User: I'm looking at a minibinder against a LAGLIDADG homing endonuclease domain-containing protein from Halimedineae.

Target: MIKKIPEKHGYYITGFTDGEGSFNISFRKRNDYLIGWKVTPCFNISQDEREILAWIKNILKCGTIRFRKDGVWMFEVNNQKALNQIILPFFDRFRFLSKKKKLQYQKFVNY

Starting binder: PDYSGLLSEEQQEQAYARALARARRRGARSYSALYAIMKDELLTAIAKARGRKDEVILSFDEVKLFYELLRELARRLDAEIN

Here is the predicted structure of the unmutated complex.
Amino acid sequence: MIKKIPEKHGYYITGFTDGEGSFNISFRKRNDYLIGWKVTPCFNISQDEREILAWIKNILKCGTIRFRKDGVWMFEVNNQKALNQIILPFFDRFRFLSKKKKLQYQKFVNY
Amino acid sequence: PDYSGLLSEEQQEQAYARALARARRRGARSYSALYAIMKDELLTAIAKARGRKDEVILSFDEVKLFYELLRELARRLDAEIN
Repeated sequence: MIKKIPEKHGYYITGFTDGEGSFNISFRKRNDYLIGWKVTPCFNISQDEREILAWIKNILKCGTIRFRKDGVWMFEVNNQKALNQIILPFFDRFRFLSKKKKLQYQKFVNY
Repeated sequence: PDYSGLLSEEQQEQAYARALARARRRGARSYSALYAIMKDELLTAIAKARGRKDEVILSFDEVKLFYELLRELARRLDAEIN
């Protein structure tokens, strides 16, 4: 799957993620747990326009897009299978150039 | 440490007050129970401060600050209950 992505699209997405993307930790309260919060690593890209996020989702074949109340669109991957089988291999092939994002990504991989 | 990126001092005290009230209502005394109550109140407060109900997304630096704050407030709660 990762091998099918053209290099120009791969490095474009990585460059875009260098500026607009983030590797974070999601705490999510479960409706069936009154005192529990599920903790998962997540990958997200925020953008004012949905179209570029829809294109990224189509290239990666994973993730969801939602509109935040503050007026920003967000592409998210917090499914563990997608993170391990798509996101990590993608950024291992199409590596970040900025020192900040490289460090953030390494922390995410080692989480 | 400066926790203002997570919650204002007022919001921290409000979350603590809610945790204390809940701990007293439940008769919670063990550290693990008090820690869980404090964690839930802190995450709920952060979610509310960020306009969310059931989700908090934190950077790795924010996660470090969150657990430092949680430990500080959970120890305070433990001392006040016990």

How does it sit?

Advisor: The structures and effects here all come from prediction, with no binding measurements behind them. The binder's strand pairs with a target strand, V56 and L58 making backbone hydrogen bonds to target F27 and I25. From the binder's second helix, L43 rests on target F27 and W37, while D40 forms a salt bridge with target K29 and a hydrogen bond to W37. From its third helix, F60 meets target I25, K107, F108 and Y111, V63 touches I25 and F27, and Y67 touches F27. Binder E55 and D61 pair with target R66 and K107, respectively.

User: What does Y67->E do to binding?

Advisor: Nothing notable; predicted binding holds steady. Glutamate gives up the tyrosine's contact with target F27 and finds no lasting partner, which suggests that contact contributes little. The starting design remains the current lead.

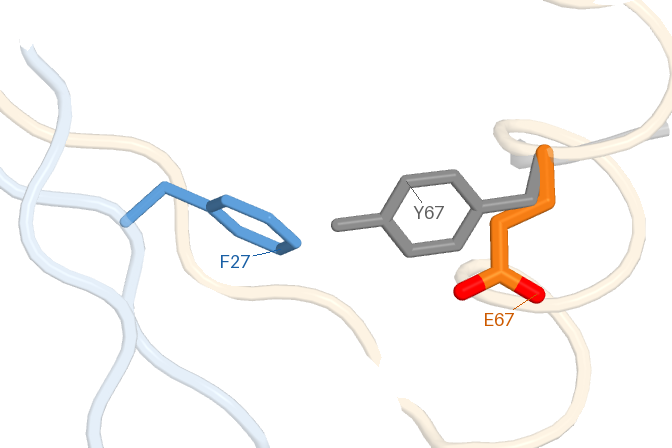
Y67->E near target F27, with the old side chain gray, the new one orange and target residues blue. These views use one predicted model apiece and draw its polar contacts as dashes; some don't hold up in repeat predictions, and the text doesn't count them.

User: Is L43->A/L58->V something I'd regret ordering, binding-wise?

Advisor: Probably; predicted binding gets far worse. Binder A43 still touches target W37 but no longer reaches F27. V58 keeps the backbone bond to target I25 and lies against I25 and F27. Shortening both leucines may leave the hydrophobic center underfilled, though their separate effects are unknown.

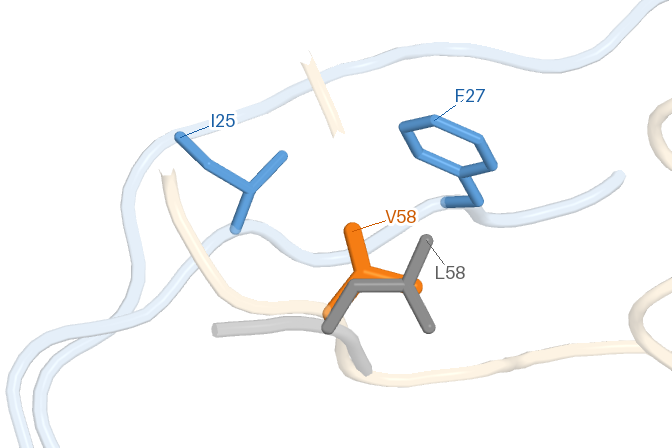
L58->V with target I25 and F27.

User: Is binding to the target preserved in the D40->F/L43->Y variant?

Advisor: No, it's predicted to be greatly reduced. The model cannot place this candidate with confidence, so there are no reliable new contacts to read. Aromatic rings may crowd the space by target F27 and W37, and phenylalanine cannot make aspartate's polar bonds.

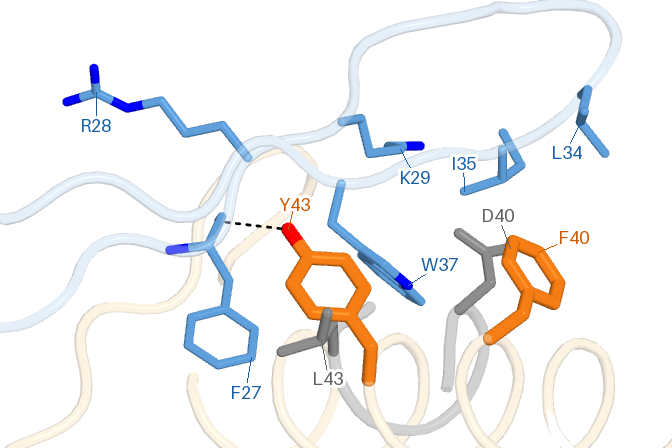
D40->F/L43->Y near target F27, K29, I35 and W37.

User: Explain what R52->D/V63->A does to the binding of the binder.

Advisor: It enhances predicted binding, and this candidate becomes the current lead. Binder R52 sits near target R66, positive against positive; aspartate removes that pairing without making a steady contact of its own. A63 keeps target I25 but lets go of F27, which binder V56 now rests on. Relief of repulsion, a closer fit or both could explain the gain.

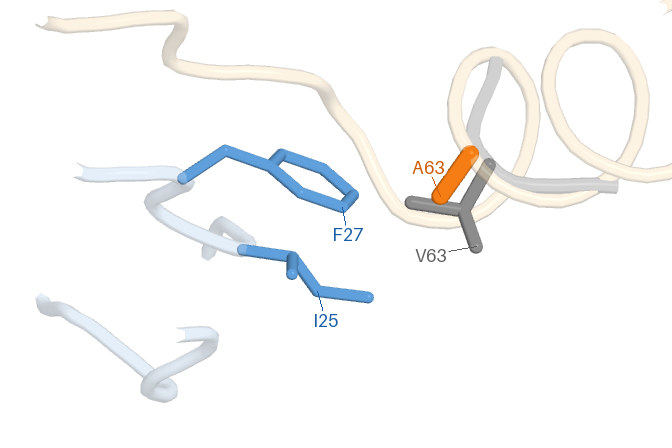
V63->A with target I25 and F27.

User: Characterise the effect of Y67->F on binding to the target.

Advisor: Neutral: computed binding is about the same. The ring still lies on target F27, so the tyrosine hydroxyl appears dispensable. The current lead keeps Y67.

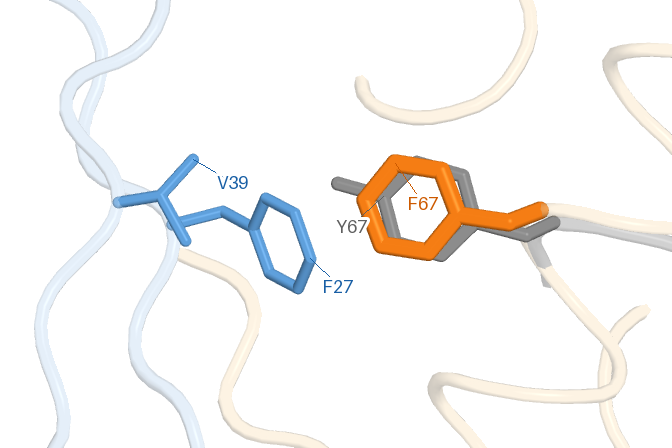
Y67->F beside target F27 and V39.

User: Does D40->P/L43->I weaken or strengthen binding to the target?

Advisor: It weakens binding in the model. Binder P40 touches target I35 but loses the bonds to K29 and W37, while I43 retains F27 and W37. Proline can disturb a helix, and isoleucine branches closer to the backbone than leucine, so either could contribute.

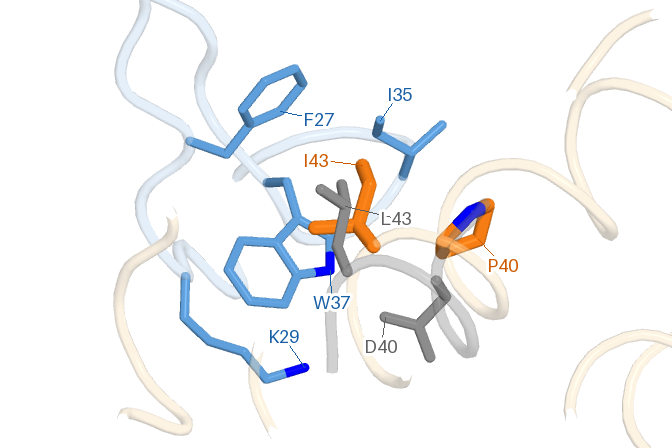
D40->P/L43->I among target F27, K29, I35 and W37.

User: What does Y67->L do to binding?

Advisor: Predicted binding hardly moves, and the current lead stays. Leucine makes no steady contact with target F27. With glutamate and phenylalanine also tolerated, binder position 67 looks peripheral.

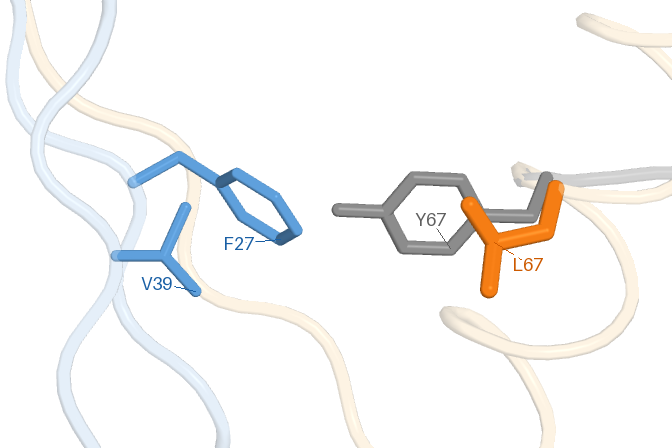
Y67->L near target F27 and V39.

User: Would I regret ordering S32->D, binding-wise?

Advisor: Not really; binding is expected to be unchanged. Neither serine nor aspartate at this spot in the binder's second helix holds a target contact, so the added charge seems to have no partner. It isn't carried forward.

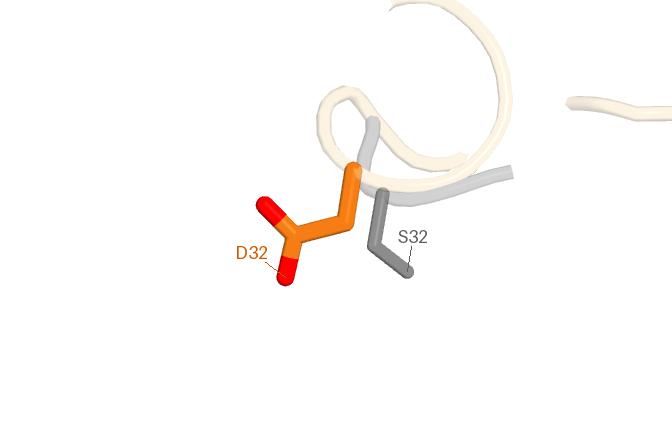
S32->D, with no target residue close enough to be drawn.

User: Is binding preserved in the V56->Y/A63->W variant?

Advisor: No, modelled binding is reduced. Binder Y56 keeps its hold on target F27 and adds W37. W63 spreads over target I25, F27 and V39 and hydrogen-bonds to the I25 backbone. However, binder D40 loses its bond to target W37, and binder D54 its backbone bond to target K29. The larger rings may gain contacts at the cost of the surrounding fit.

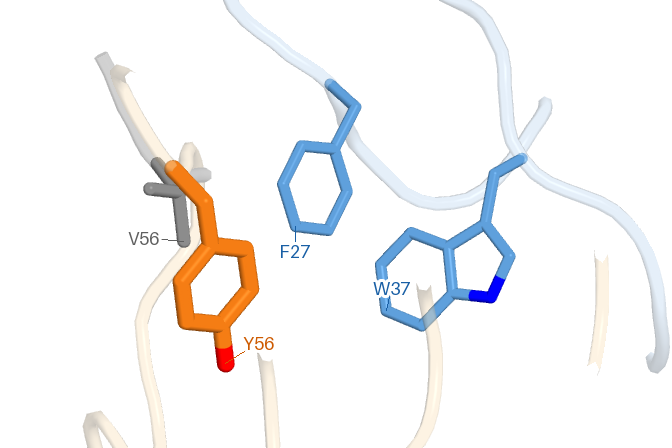
V56->Y with target F27 and W37.

User: Explain what D40->Q/Y67->F does to binding.

Advisor: It impairs predicted binding. Binder Q40 only grazes the target from L34 to W37, losing the salt bridge and hydrogen bond, while F67 stays on target F27. Since Y67->F alone is neutral in this same design, the glutamine is the likelier cause, perhaps because it is longer and finds no replacement bond.

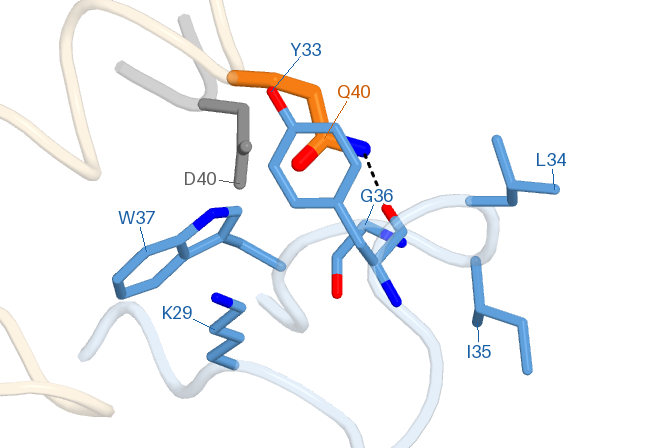
D40->Q near target K29, L34, I35, G36 and W37.

User: Characterise the effect of F60->I on binding.

Advisor: Favourable: predicted binding improves, making this the current lead. In the preceding lead, binder F60 touches target I25, K107 and Y111. Isoleucine keeps these and also reaches F108. A compact, branched hydrophobic side chain seems to settle better than a flat ring between the target's strand and helix.

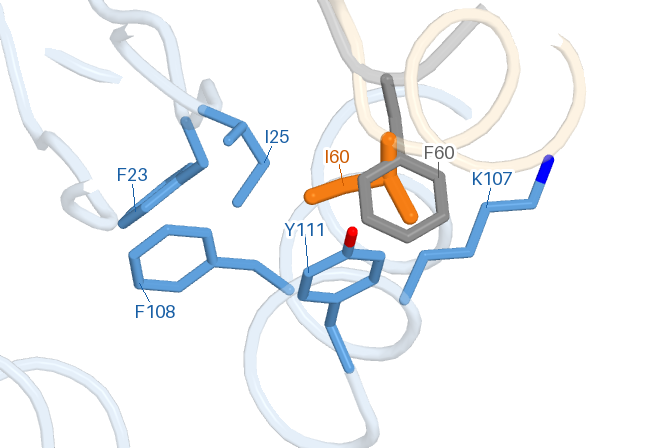
F60->I among target F23, I25, K107, F108 and Y111.

User: Does R26->W weaken or strengthen binding?

Advisor: Neither; it's steady in the prediction. R26, in the binder's first helix, has no lasting target contact, whereas tryptophan reaches target I35. That extra contact at the edge brings no clear benefit, and the current lead keeps arginine.

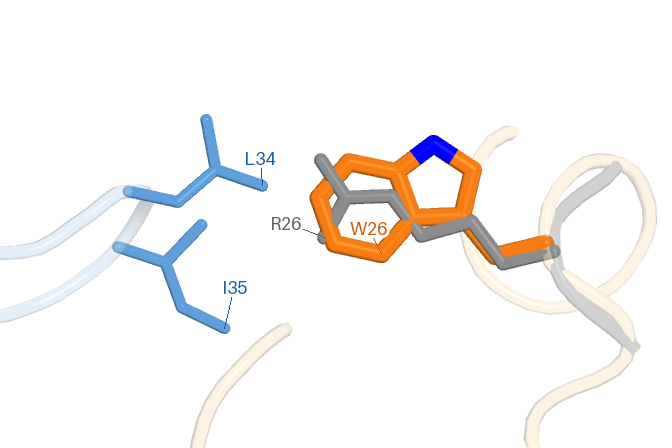
R26->W near target L34 and I35, with the old binder laid onto the new pose.

User: What does K39->F/K53->E do to binding?

Advisor: It strengthens predicted binding, and both substitutions enter the current lead. Binder K39 only brushes target V39, but phenylalanine nestles against target F27, I35 and W37, and binder Y35 now touches I35 too. Binder position 53 just skims target W37 before and after. Covering that hydrophobic patch is a plausible explanation, but the charge reversal could also help near a basic surface.

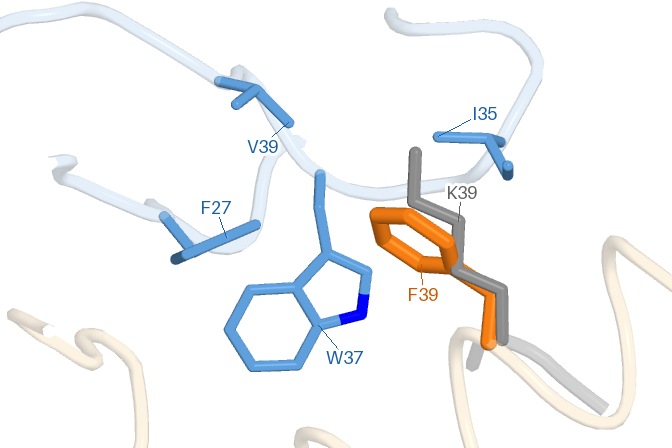
K39->F with target F27, I35, W37 and V39.

User: Is D54->N an order I'd regret?

Advisor: Not really; computed binding is much the same. This binder loop residue bonds to target K29 backbone to backbone, which asparagine does too. Its charge appears unimportant, and D54 stays.

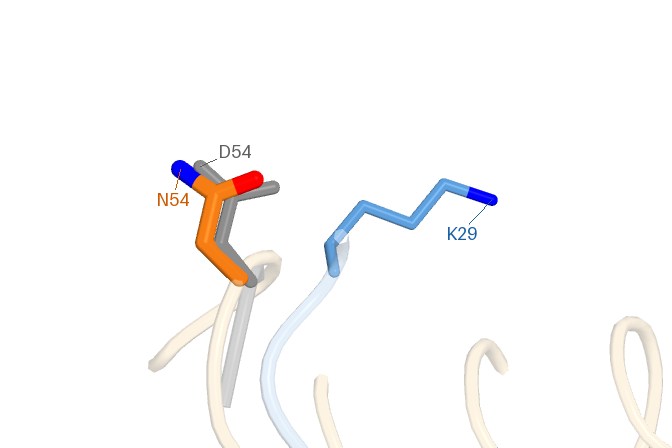
D54->N beside target K29.

User: Is binding preserved in the L43->W/I60->Y variant?

Advisor: No, it's predicted to fall sharply. Binder W43 hydrogen-bonds to the backbone of target F27 and lies on K29 and W37, but loses leucine's packing against F27. Y60 keeps only target K107, giving up I25, F108 and Y111. Binder Y35 and F39 also leave target I35. Both rings may be too large for their sites, though the cost can't be divided between them.

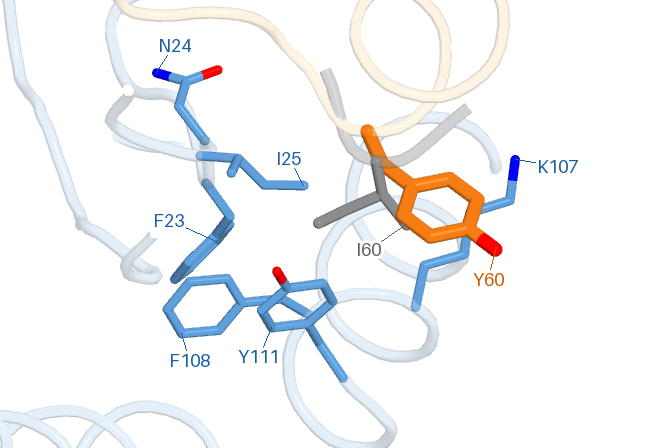
I60->Y with target I25, K107, F108 and Y111.

User: Explain what D40->S/A49->E does to binding.

Advisor: It leaves predicted binding about unchanged, so the current lead stands. By now binder D40 has its hydrogen bond to target W37 but no salt bridge with K29. Serine loses that bond and only grazes target I35 and W37. Binder position 49 has no steady contact either way, while binder D52 and D54 gain salt bridges with target K69. These may compensate, or a small residue may simply be tolerated here; D40 is evidently not essential in this setting.

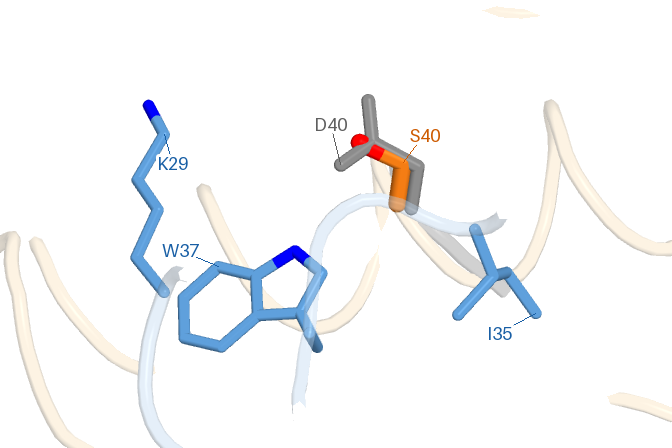
D40->S near target K29, I35 and W37.

User: Characterise the effect of E55->F on binding.

Advisor: Unfavourable: binding is predicted to suffer. E55, on the binder's strand, forms salt bridges with target R28 and R66, though it also sits near the like-charged target E76. Phenylalanine still lies against R28 but cannot pair with either charge. The salt bridges apparently outweigh any repulsion.

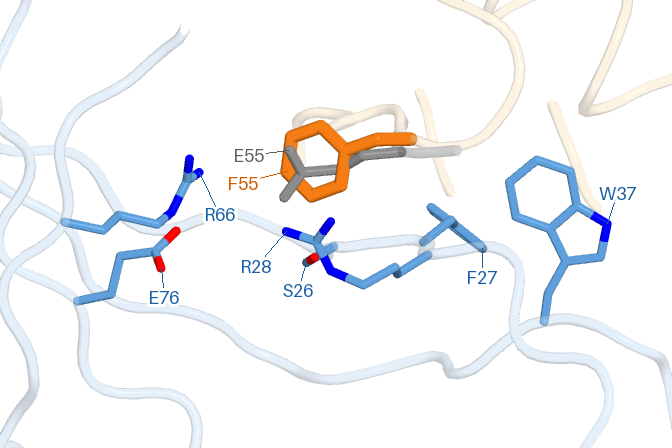
E55->F with target R28, R66 and E76.

User: Which design comes out best overall?

Advisor: The one carrying K39->F/R52->D/K53->E/F60->I/V63->A. It has a confidently modelled interface and is predicted to bind far better than the start.

Final binder: PDYSGLLSEEQQEQAYARALARARRRGARSYSALYAIMFDELLTAIAKARGDEDEVILSIDEAKLFYELLRELARRLDAEIN

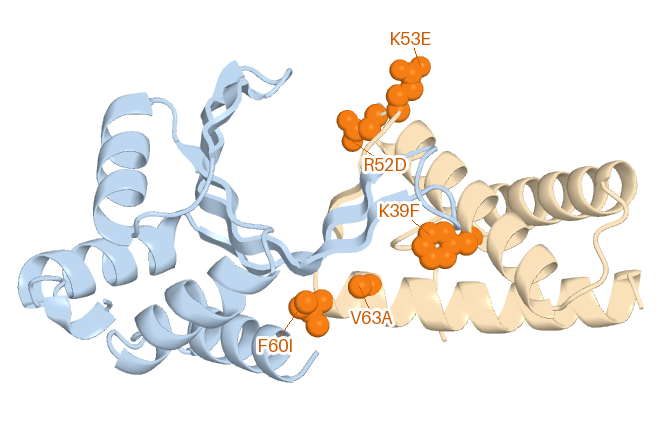
The final complex, with the target pale blue, the binder pale orange and side chains that differ from the start as orange spheres.

User: What does this target want from a binder?

Advisor: The predictions favor a strand paired with target I25 and F27 through binder V56 and L58, flanked by well-fitted hydrophobic side chains. Leucines at binder 43 and 58 cover target F27, with L43 also on W37. Isoleucine at 60 suits the pocket of target I25, K107, F108 and Y111. Phenylalanine at binder 39 and alanine at 63 belong to improved candidates, though neither is tested alone.

Around that core, they favor glutamate at binder 55 for target R28 and R66, and acidic rather than basic residues at 52 and 53, again on paired evidence. Aspartate, or possibly serine, suits binder 40. The substitutions tried at binder 26, 32, 54 and 67 matter little.

They argue against removing the charge at 55, shortening both core leucines, or putting phenylalanine, proline or glutamine at 40. Large rings at 43, 56, 60 and 63 also warrant caution. Most of these warnings come from combined substitutions, and every candidate that changes L43 fares worse, so that leucine is safest left in place.